Q: A tryptophan sits on a helix of the target, a cell division protein from Aminiphilus, facing an antibody Fv. What makes a good binder for the surface around it?

Target sequence: MDERTYETLVLGTRLFIDLWSVKGFVPVNCEHPEDVRTVWSRLVEERVAFILVEEGWFERLPHPVKQRIHHMGRPVWVPFPDMKLRED

Starting Fv: VH: QVQLVESGGGVVQPGRSLRLSCAASGFTFSDYGMHWVRQAPGKGLEWVAIIQPFDDSKYYADSVKGRFTISRDNSKNTLHLQMNSLRAEDTAIYYCARATVYSEDYKVSYFMGVWGQGTTVTVSS VL: QSVLTQPPSVSEAPRQRVTISCSGSSSNIGNYGVNWYQQFPGKAPKLLIYYNNRRASGVSDRFSGSKSGTSASLAISGLQSEDEAYYYCAAGGGNIFRTVFGGGTKLTVL

Folding the sequences together gives this model.
Amino acid sequence: MDERTYETLVLGTRLFIDLWSVKGFVPVNCEHPEDVRTVWSRLVEERVAFILVEEGWFERLPHPVKQRIHHMGRPVWVPFPDMKLRED
Amino acid sequence: QVQLVESGGGVVQPGRSLRLSCAASGFTFSDYGMHWVRQAPGKGLEWVAIIQPFDDSKYYADSVKGRFTISRDNSKNTLHLQMNSLRAEDTAIYYCARATVYSEDYKVSYFMGVWGQGTTVTVSS
Amino acid sequence: QSVLTQPPSVSEAPRQRVTISCSGSSSNIGNYGVNWYQQFPGKAPKLLIYYNNRRASGVSDRFSGSKSGTSASLAISGLQSEDEAYYYCAAGGGNIFRTVFGGGTKLTVL
């Protein structure tokens, strides 16, 4: 009956999630990628369509997590460059 | 429909061991953390242990640390609690519960959104 | 005994409002979200409120939660005989992986 409202979550360092949360993305507080299992079930909820993730943070994810992500069709993880690369 | 069903309870003497199981269905078991919670006769709820997804990080209440082991078999959608060196005070109904994550407002917390119906363990001489 | 302190029992007349308190410390309620569980005799607990004031799916808006400092409160308005149960508060206990419970409060509807 109800239309689904799909979410885009945001993961990364505190600076990254603060900057992107103002655009309507939902921050997930997980500063250290090694702790991602703490929030994993939130990340894979059916309503989550995309995960916007800071590239450096994503690359530091534990290997089993990266393997799980590669085998999942959903959510779609979208890496974005490190925020410091955008300073000028 | 999400369902959790415990089994393996029984009557045992102090010092003995018992292994509990919790069969999960209706969700992707490997993506969720799982709890054990117990309730002694006529008493309140007491958290026992949690196991997280992936590398299966485990945390225990001080009252059971070193005696109980939480584990999971993701291929069979089953959670386990190995209880060694049982004491009379371990007598309780044991519930399994699915860990649910709240992650908004820059806060992360756990709560137990889905519970099984429990299995009874009695430790008596 | 229990880490969080709840009154052992509360009672109130039908259609009235009752409040159940839950008192803790900075190591639990002060730094972590508070959850409330309902348990009928012979049944498993059921989630009512998560993260201080959010109702679980299917829970009547007669139930509400709040948190202030190191204390939390569950309020039930429009009391019905079907609300007679035990109510437990819970929170993280020193870290988010550990859970501590209150001792439980028996609600009687007079």

A: Each mutant is compared with the baseline, the best design so far. All structures and binding outcomes here are predicted, not measured. Numbering runs sequentially along each chain, and Fv residues are marked heavy or light; all others belong to the target.

Q: What does heavy Val108→Leu/Tyr110→Phe do?

A: Predicted binding is sharply reduced. In CDR-H3, heavy Val108 rests against target Asn29 and Val39, while heavy Tyr110 lies on Thr38 and hydrogen-bonds to its backbone. Leucine is bulkier than valine and phenylalanine lacks the hydroxyl, so either could hurt. The mutant has no reliable placement from which to read new contacts.

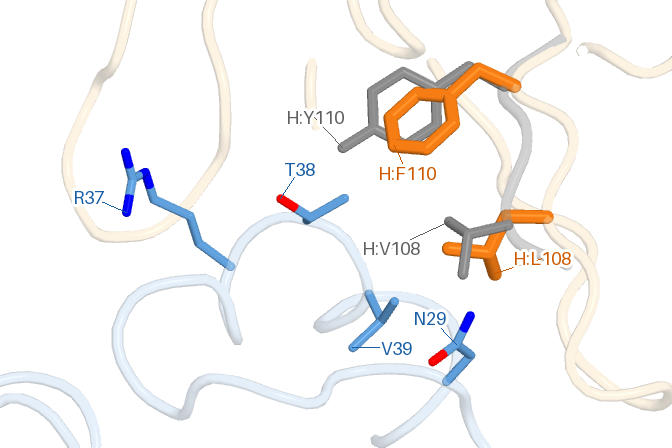
Heavy Val108→Leu/Tyr110→Phe overlaid on the earlier pose near target Asn29, Thr38 and Val39, with old side chains gray, new ones orange and target residues blue. The close-ups each come from a single predicted structure, whose polar contacts are dashed; the text goes by what most predictions agree on, which may be fewer bonds.

Q: And heavy Gln52→Asn/Tyr106→Trp?

A: It ranks far lower, with no dependable binding mode. Heavy Gln52 in CDR-H2 touches target Arg37, which a shorter asparagine may miss. Heavy Tyr106 in CDR-H3 nestles against Arg14, Ile17 and Pro27 and hydrogen-bonds to Asp18 and Ser21, an arrangement the larger tryptophan may not reproduce.

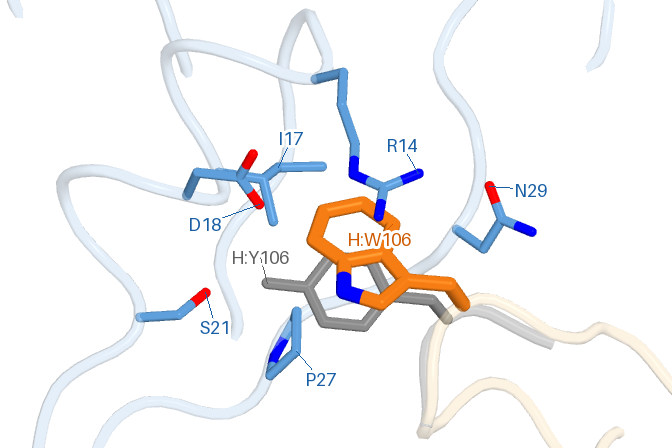
Heavy Tyr106→Trp with target Arg14, Ile17, Asp18, Ser21 and Pro27.

Q: How does heavy Asp31→Glu/Tyr110→His fare?

A: It is predicted to bind much more weakly. Heavy Asp31 in CDR-H1 hydrogen-bonds to target Trp40, the helix tryptophan, touches Val44 and forms a salt bridge with Arg68. Glutamate keeps the charge but may overshoot, and histidine may fall short of the Thr38 backbone. The new pose is too uncertain to check either idea.

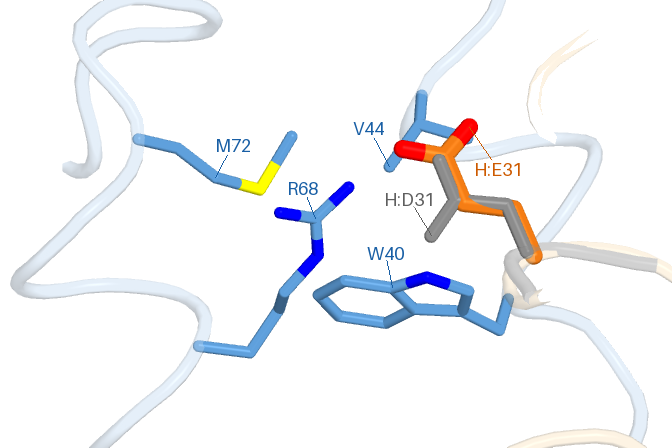
Heavy Asp31→Glu overlaid on the earlier pose beside target Trp40, Val44 and Arg68.

Q: What about heavy Gly113→Asp with light Ile29→Ser?

A: This mutant ranks higher and becomes the baseline. Neither position, in CDR-H3 and CDR-L1 respectively, touches the target steadily before or after, and heavy Val108 even loses its contacts with Asn29 and Val39. An effect on loop shape is possible, but the contacts do not explain the gain.

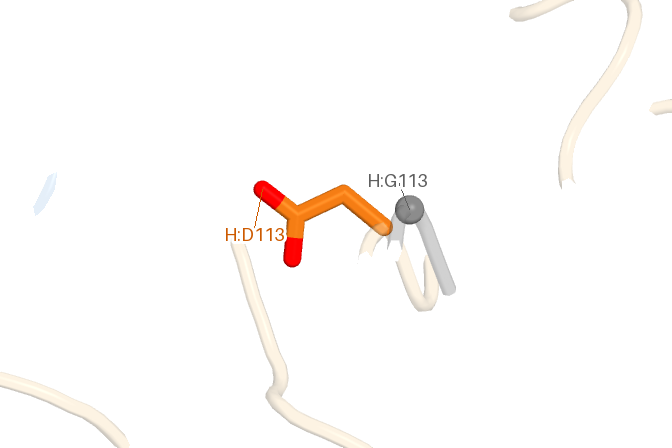
Heavy Gly113→Asp, with no target residue near enough to draw.

Q: On that baseline, what comes of heavy Pro53→Glu with light Phe97→Gln?

A: A large drop in predicted binding, and no clear pose. Heavy Pro53 only grazes target Arg37, but its ring may hold CDR-H2 in shape. Light Phe97 in CDR-L3 leans on Thr38, and a flexible, polar glutamine would probably cover it less well.

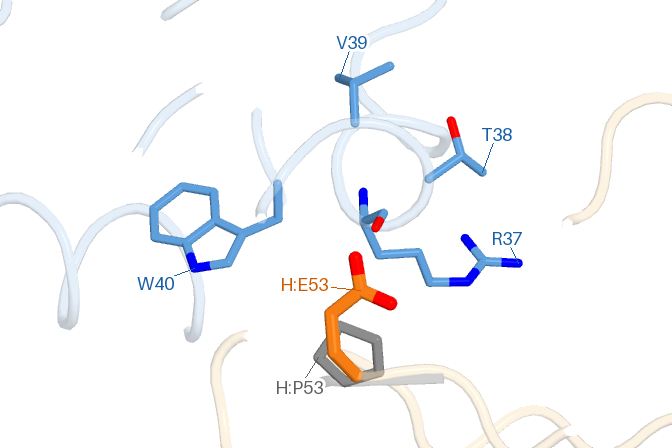
Heavy Pro53→Glu overlaid on the earlier pose near target Arg37, Thr38 and Trp40.

Q: Suppose the substitutions are heavy Val101→Pro/Tyr106→Thr.

A: Then it ranks far lower. Heavy Val101 in CDR-H3 fits against target Val39 and Arg42, and proline would constrain the backbone there. Threonine is probably too short to keep the tyrosine's contacts with Arg14, Ile17, Asp18 and Pro27. With the complex poorly defined, the cause stays open.

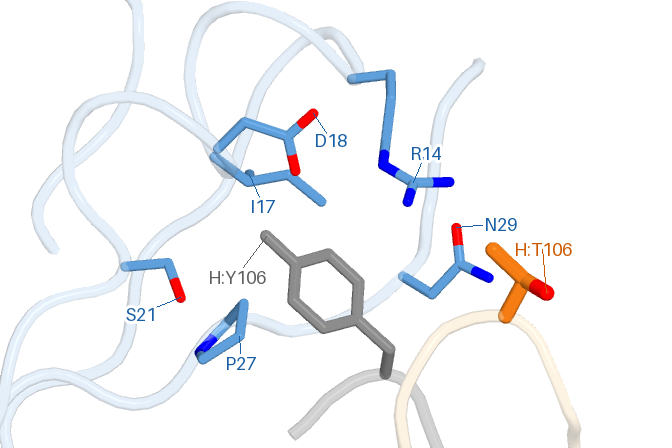
Heavy Tyr106→Thr overlaid on the earlier pose by target Arg14, Ile17, Asp18 and Pro27.

Q: What happens with heavy Asp31→Lys/Tyr32→Arg?

A: Predicted binding is greatly reduced, and the Fv finds no settled position. Lysine puts a positive charge where aspartate pairs with target Arg68, and arginine adds another where heavy Tyr32 rests on Ser41. Repulsion from this arginine-rich surface is a plausible cause.

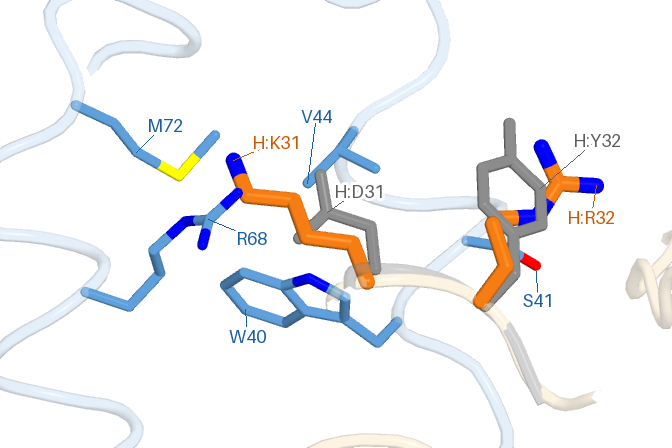
Heavy Asp31→Lys/Tyr32→Arg overlaid on the earlier pose near target Trp40, Ser41 and Arg68.

Q: And heavy Tyr106→Asp with light Gly33→Ala?

A: This pair is predicted to bind far more weakly, without a trustworthy pose. Aspartate gives up the ring that lies against target Ile17 and Pro27, and brings a negative charge near both Arg14 and Asp18. Light Gly33 in CDR-L1 makes no lasting contact, though an added methyl could disturb its loop.

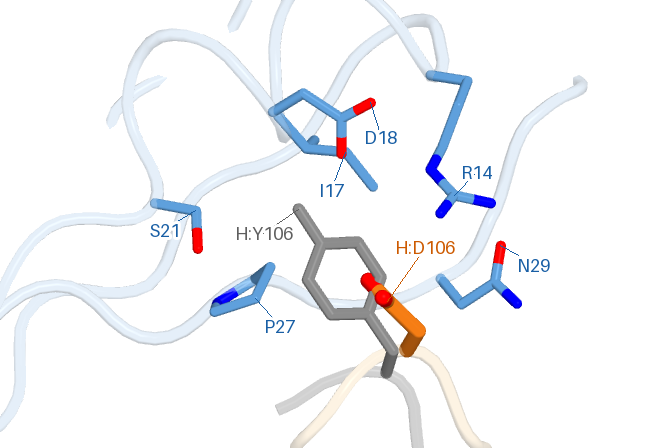
Heavy Tyr106→Asp overlaid on the earlier pose among target Arg14, Ile17, Asp18 and Pro27.

Q: Where does heavy Tyr32→Thr/Tyr110→Ser rank?

A: Far lower than the baseline. The two tyrosines cover target Ser41 and Thr38 respectively. Threonine and serine keep a hydroxyl but lose the ring and its reach, which may explain why no convincing complex emerges.

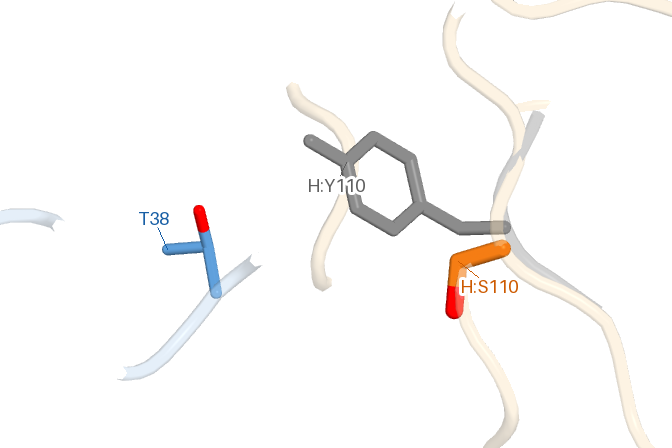
Heavy Tyr110→Ser overlaid on the earlier pose next to target Thr38.

Q: What of heavy Asp31→Glu/Thr100→Leu?

A: Predicted binding falls steeply, and the placement is uncertain. The longer acid may again upset the fit with target Trp40 and Arg68. However, heavy Thr100 in CDR-H3 skims Ser41, and a larger, nonpolar leucine could crowd that spot.

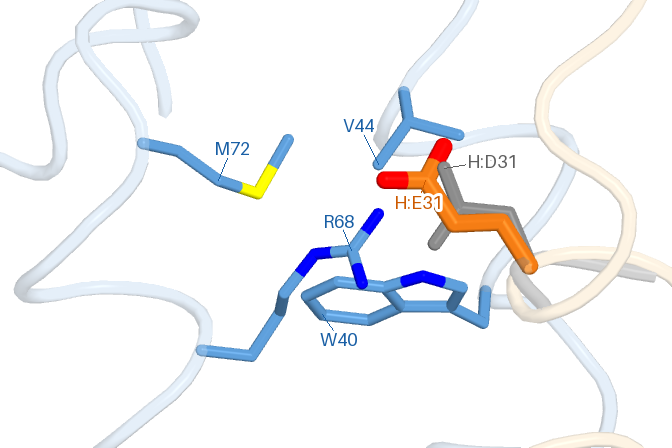
Heavy Asp31→Glu overlaid on the earlier pose near target Trp40, Val44 and Arg68.

Q: And if heavy Asp31→Glu is paired with heavy Tyr110→Asp?

A: The mutant ranks much lower, again without a reliable pose. A small charged group replaces the ring over target Thr38. Glutamate at heavy 31 has now accompanied three different partners in large losses, which suggests that length matters there as well as charge, although it never appears alone.

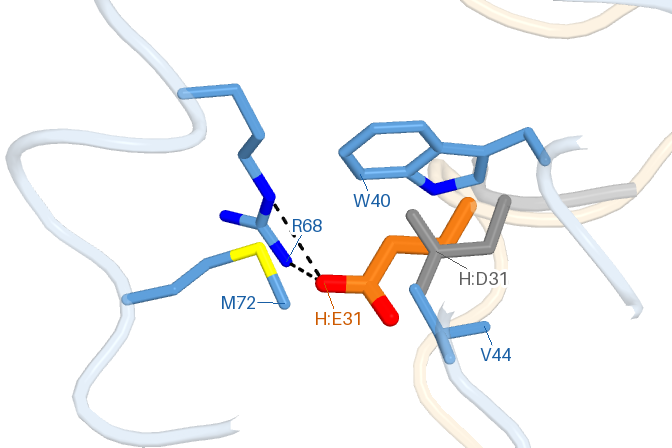
Heavy Asp31→Glu with target Trp40, Val44, Arg68 and Met72.

Q: How about heavy Tyr32→Lys with light Ile96→Ala?

A: It is predicted to bind much more weakly, and its new contacts cannot be read with confidence. Lysine removes the ring from target Ser41, while alanine trims the CDR-L3 side chain that meets Thr38. Both plausibly leave the helix less well covered.

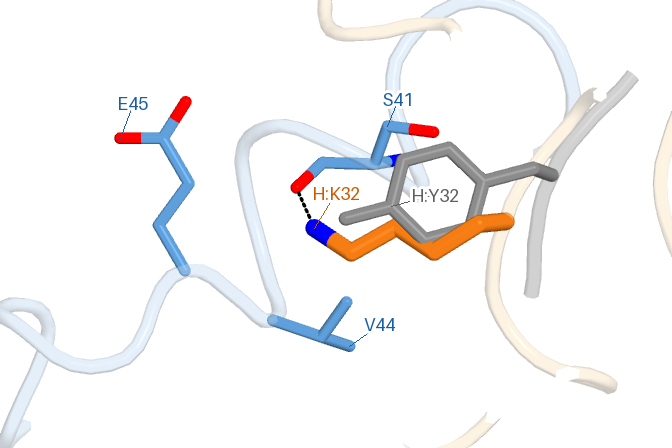
Heavy Tyr32→Lys beside target Ser41, Val44 and Glu45.

Q: What does heavy Ser30→Glu/Ser103→Gln do?

A: Predicted binding is improved, and both substitutions join the baseline. Heavy Ser30 in CDR-H1 only brushes target Arg68, whereas glutamate lies along it and forms a salt bridge. In CDR-H3, heavy Gln103 keeps the serine's backbone hydrogen bond to Arg42 and also reaches Asn29, bonding to its backbone.

Nearby, heavy Val101 gains a backbone hydrogen bond to Ser41, and heavy Asp105 gains a salt bridge with Arg14 and contact with Pro27. Heavy Tyr106 lets go of Ile17 and Asp18. The added charge pairs probably help, but neither substitution can be credited alone.

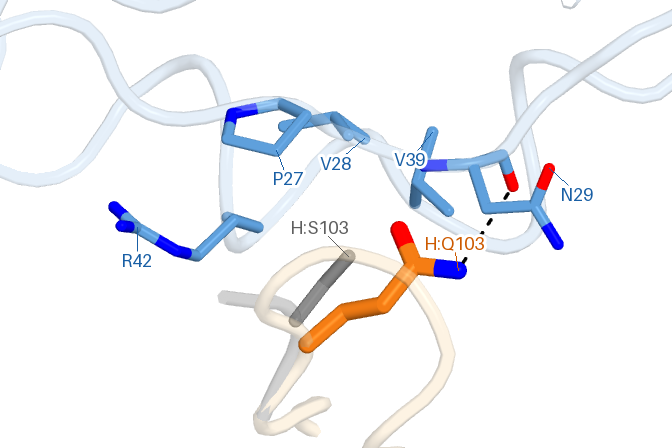
Heavy Ser103→Gln with target Val28, Asn29, Val39 and Arg42.

Q: From there, what about heavy Gln103→Val/Val108→Pro?

A: It ranks far lower. Heavy Val103 touches target Arg42 but loses the glutamine's hydrogen bonds, while heavy Pro108 meets Val39 from a position that had no steady contact. Heavy Tyr106 returns to Ile17 and Asp18, heavy Asp105 leaves Arg14 and Pro27, and heavy Thr100 loses a hydrogen bond to Ser41. The loop seems to rearrange unfavorably, perhaps around the proline.

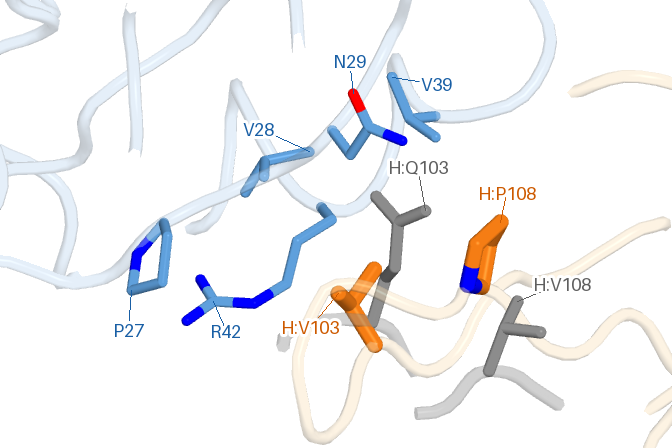
Heavy Gln103→Val/Val108→Pro near target Asn29, Val39 and Arg42.

Q: And heavy Gln103→Val/Tyr106→Asp?

A: This one is predicted to bind more tightly, and it becomes the baseline. Heavy Val103 trades the glutamine's hydrogen bonds for packing against target Val28, Val39 and Arg42, a largely nonpolar patch that suits a compact branched side chain. Heavy Tyr106 had contacted Arg14 and Asn29; the aspartate merely grazes Arg14.

Each substitution appeared earlier in a much lower-ranked mutant, so context matters. With heavy Asp105 now holding Arg14, the tyrosine may have become dispensable.

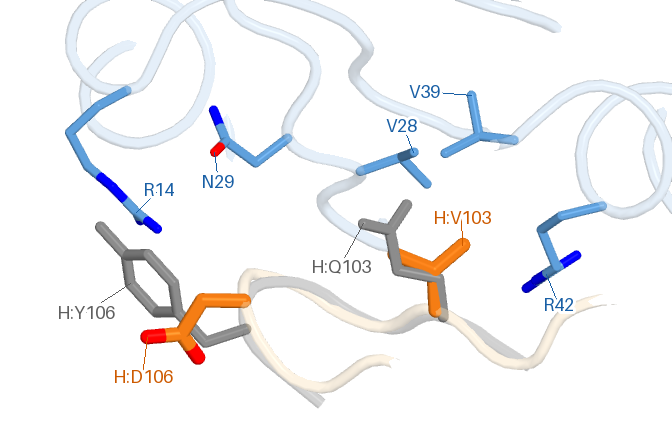
Heavy Gln103→Val/Tyr106→Asp with target Arg14, Val28, Val39 and Arg42.

Q: What follows from heavy Asp55→Glu/Asp105→Asn?

A: Predicted binding is much reduced. Heavy Asp55 in CDR-H2 forms a salt bridge with target Arg37, but glutamate makes no steady contact. Neutral heavy Asn105 stays against Pro27, loses the Arg14 salt bridge and shifts its backbone hydrogen bond from Pro27 to Asn29. Heavy Asp56 takes over pairing with Arg37, heavy Phe54 also touches that arginine, and heavy Asp106 meets Asn29, apparently without making up the loss.

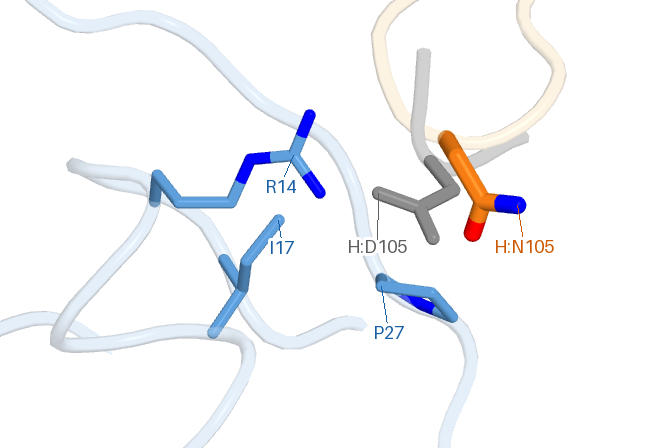
Heavy Asp105→Asn with target Arg14, Ile17 and Pro27.

Q: How does heavy Phe54→Val with light Ile96→Leu compare?

A: It ranks far lower. Heavy Phe54 in CDR-H2 sits among target Trp40, Pro64, Val65 and Arg68; valine keeps the first three but no longer reaches the arginine. Light Leu96 loses the isoleucine's contact with Thr38, and heavy Tyr110 loses its hydrogen bond to that residue's backbone. Both changes stay hydrophobic, so size and shape probably matter.

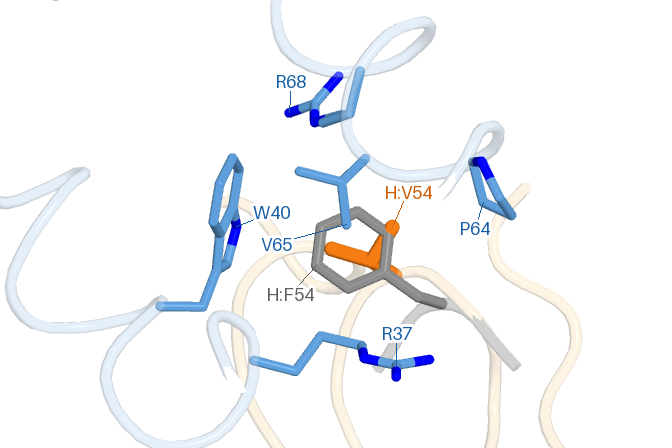
Heavy Phe54→Val among target Trp40, Pro64, Val65 and Arg68.

Q: And heavy Phe54→Leu/Val103→Glu?

A: A large loss in predicted binding, with no credible pose. Leucine lacks the flat ring that lies by target Trp40 and Arg68. Glutamate could in principle pair with Arg42, but it would also bring charge against nonpolar Val28 and Val39. Either change might be responsible.

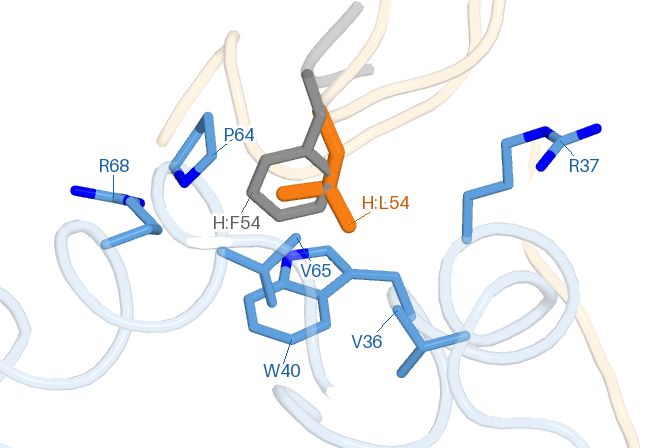
Heavy Phe54→Leu with target Trp40, Pro64, Val65 and Arg68.

Q: Which design is best overall?

A: The one carrying heavy Ser30→Glu/Ser103→Val/Tyr106→Asp/Gly113→Asp and light Ile29→Ser. It ranks far higher than the start, and its predicted interface is moderately confident.

Final Fv: VH: QVQLVESGGGVVQPGRSLRLSCAASGFTFEDYGMHWVRQAPGKGLEWVAIIQPFDDSKYYADSVKGRFTISRDNSKNTLHLQMNSLRAEDTAIYYCARATVYVEDDKVSYFMDVWGQGTTVTVSS VL: QSVLTQPPSVSEAPRQRVTISCSGSSSNSGNYGVNWYQQFPGKAPKLLIYYNNRRASGVSDRFSGSKSGTSASLAISGLQSEDEAYYYCAAGGGNIFRTVFGGGTKLTVL

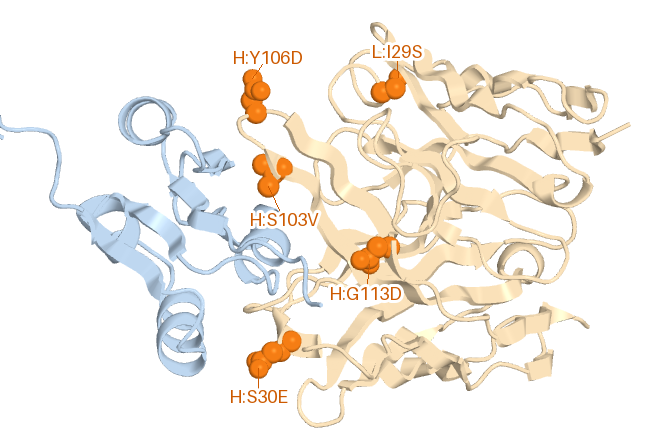
The final complex, with the target pale blue, the binder pale orange and side chains that differ from the start as orange spheres.

Q: So what does this target want from a binder?

A: The predictions favor well-placed acids facing its arginines: heavy Glu30 and heavy Asp31 at Arg68, heavy Asp55 at Arg37, and heavy Asp105 at Arg14. They favor an aromatic ring at heavy 54 beside Trp40, and compact hydrophobic side chains at heavy 101 and 103 against Val39 and Arg42. Along the helix, heavy Tyr32 and heavy Thr100 meet Ser41, while heavy Tyr110, light Ile96 and light Phe97 enclose Thr38.

They disfavor positive charge at heavy 31 and 32, lengthening the aspartates at heavy 31 and 55, neutralizing heavy 105, prolines at heavy 101 or 108, and replacing the side chains around Thr38 or the ring at heavy 54. Because every mutant combines two substitutions, these preferences are inferences, and heavy 103 and 106 show that the same substitution can fare differently in different company.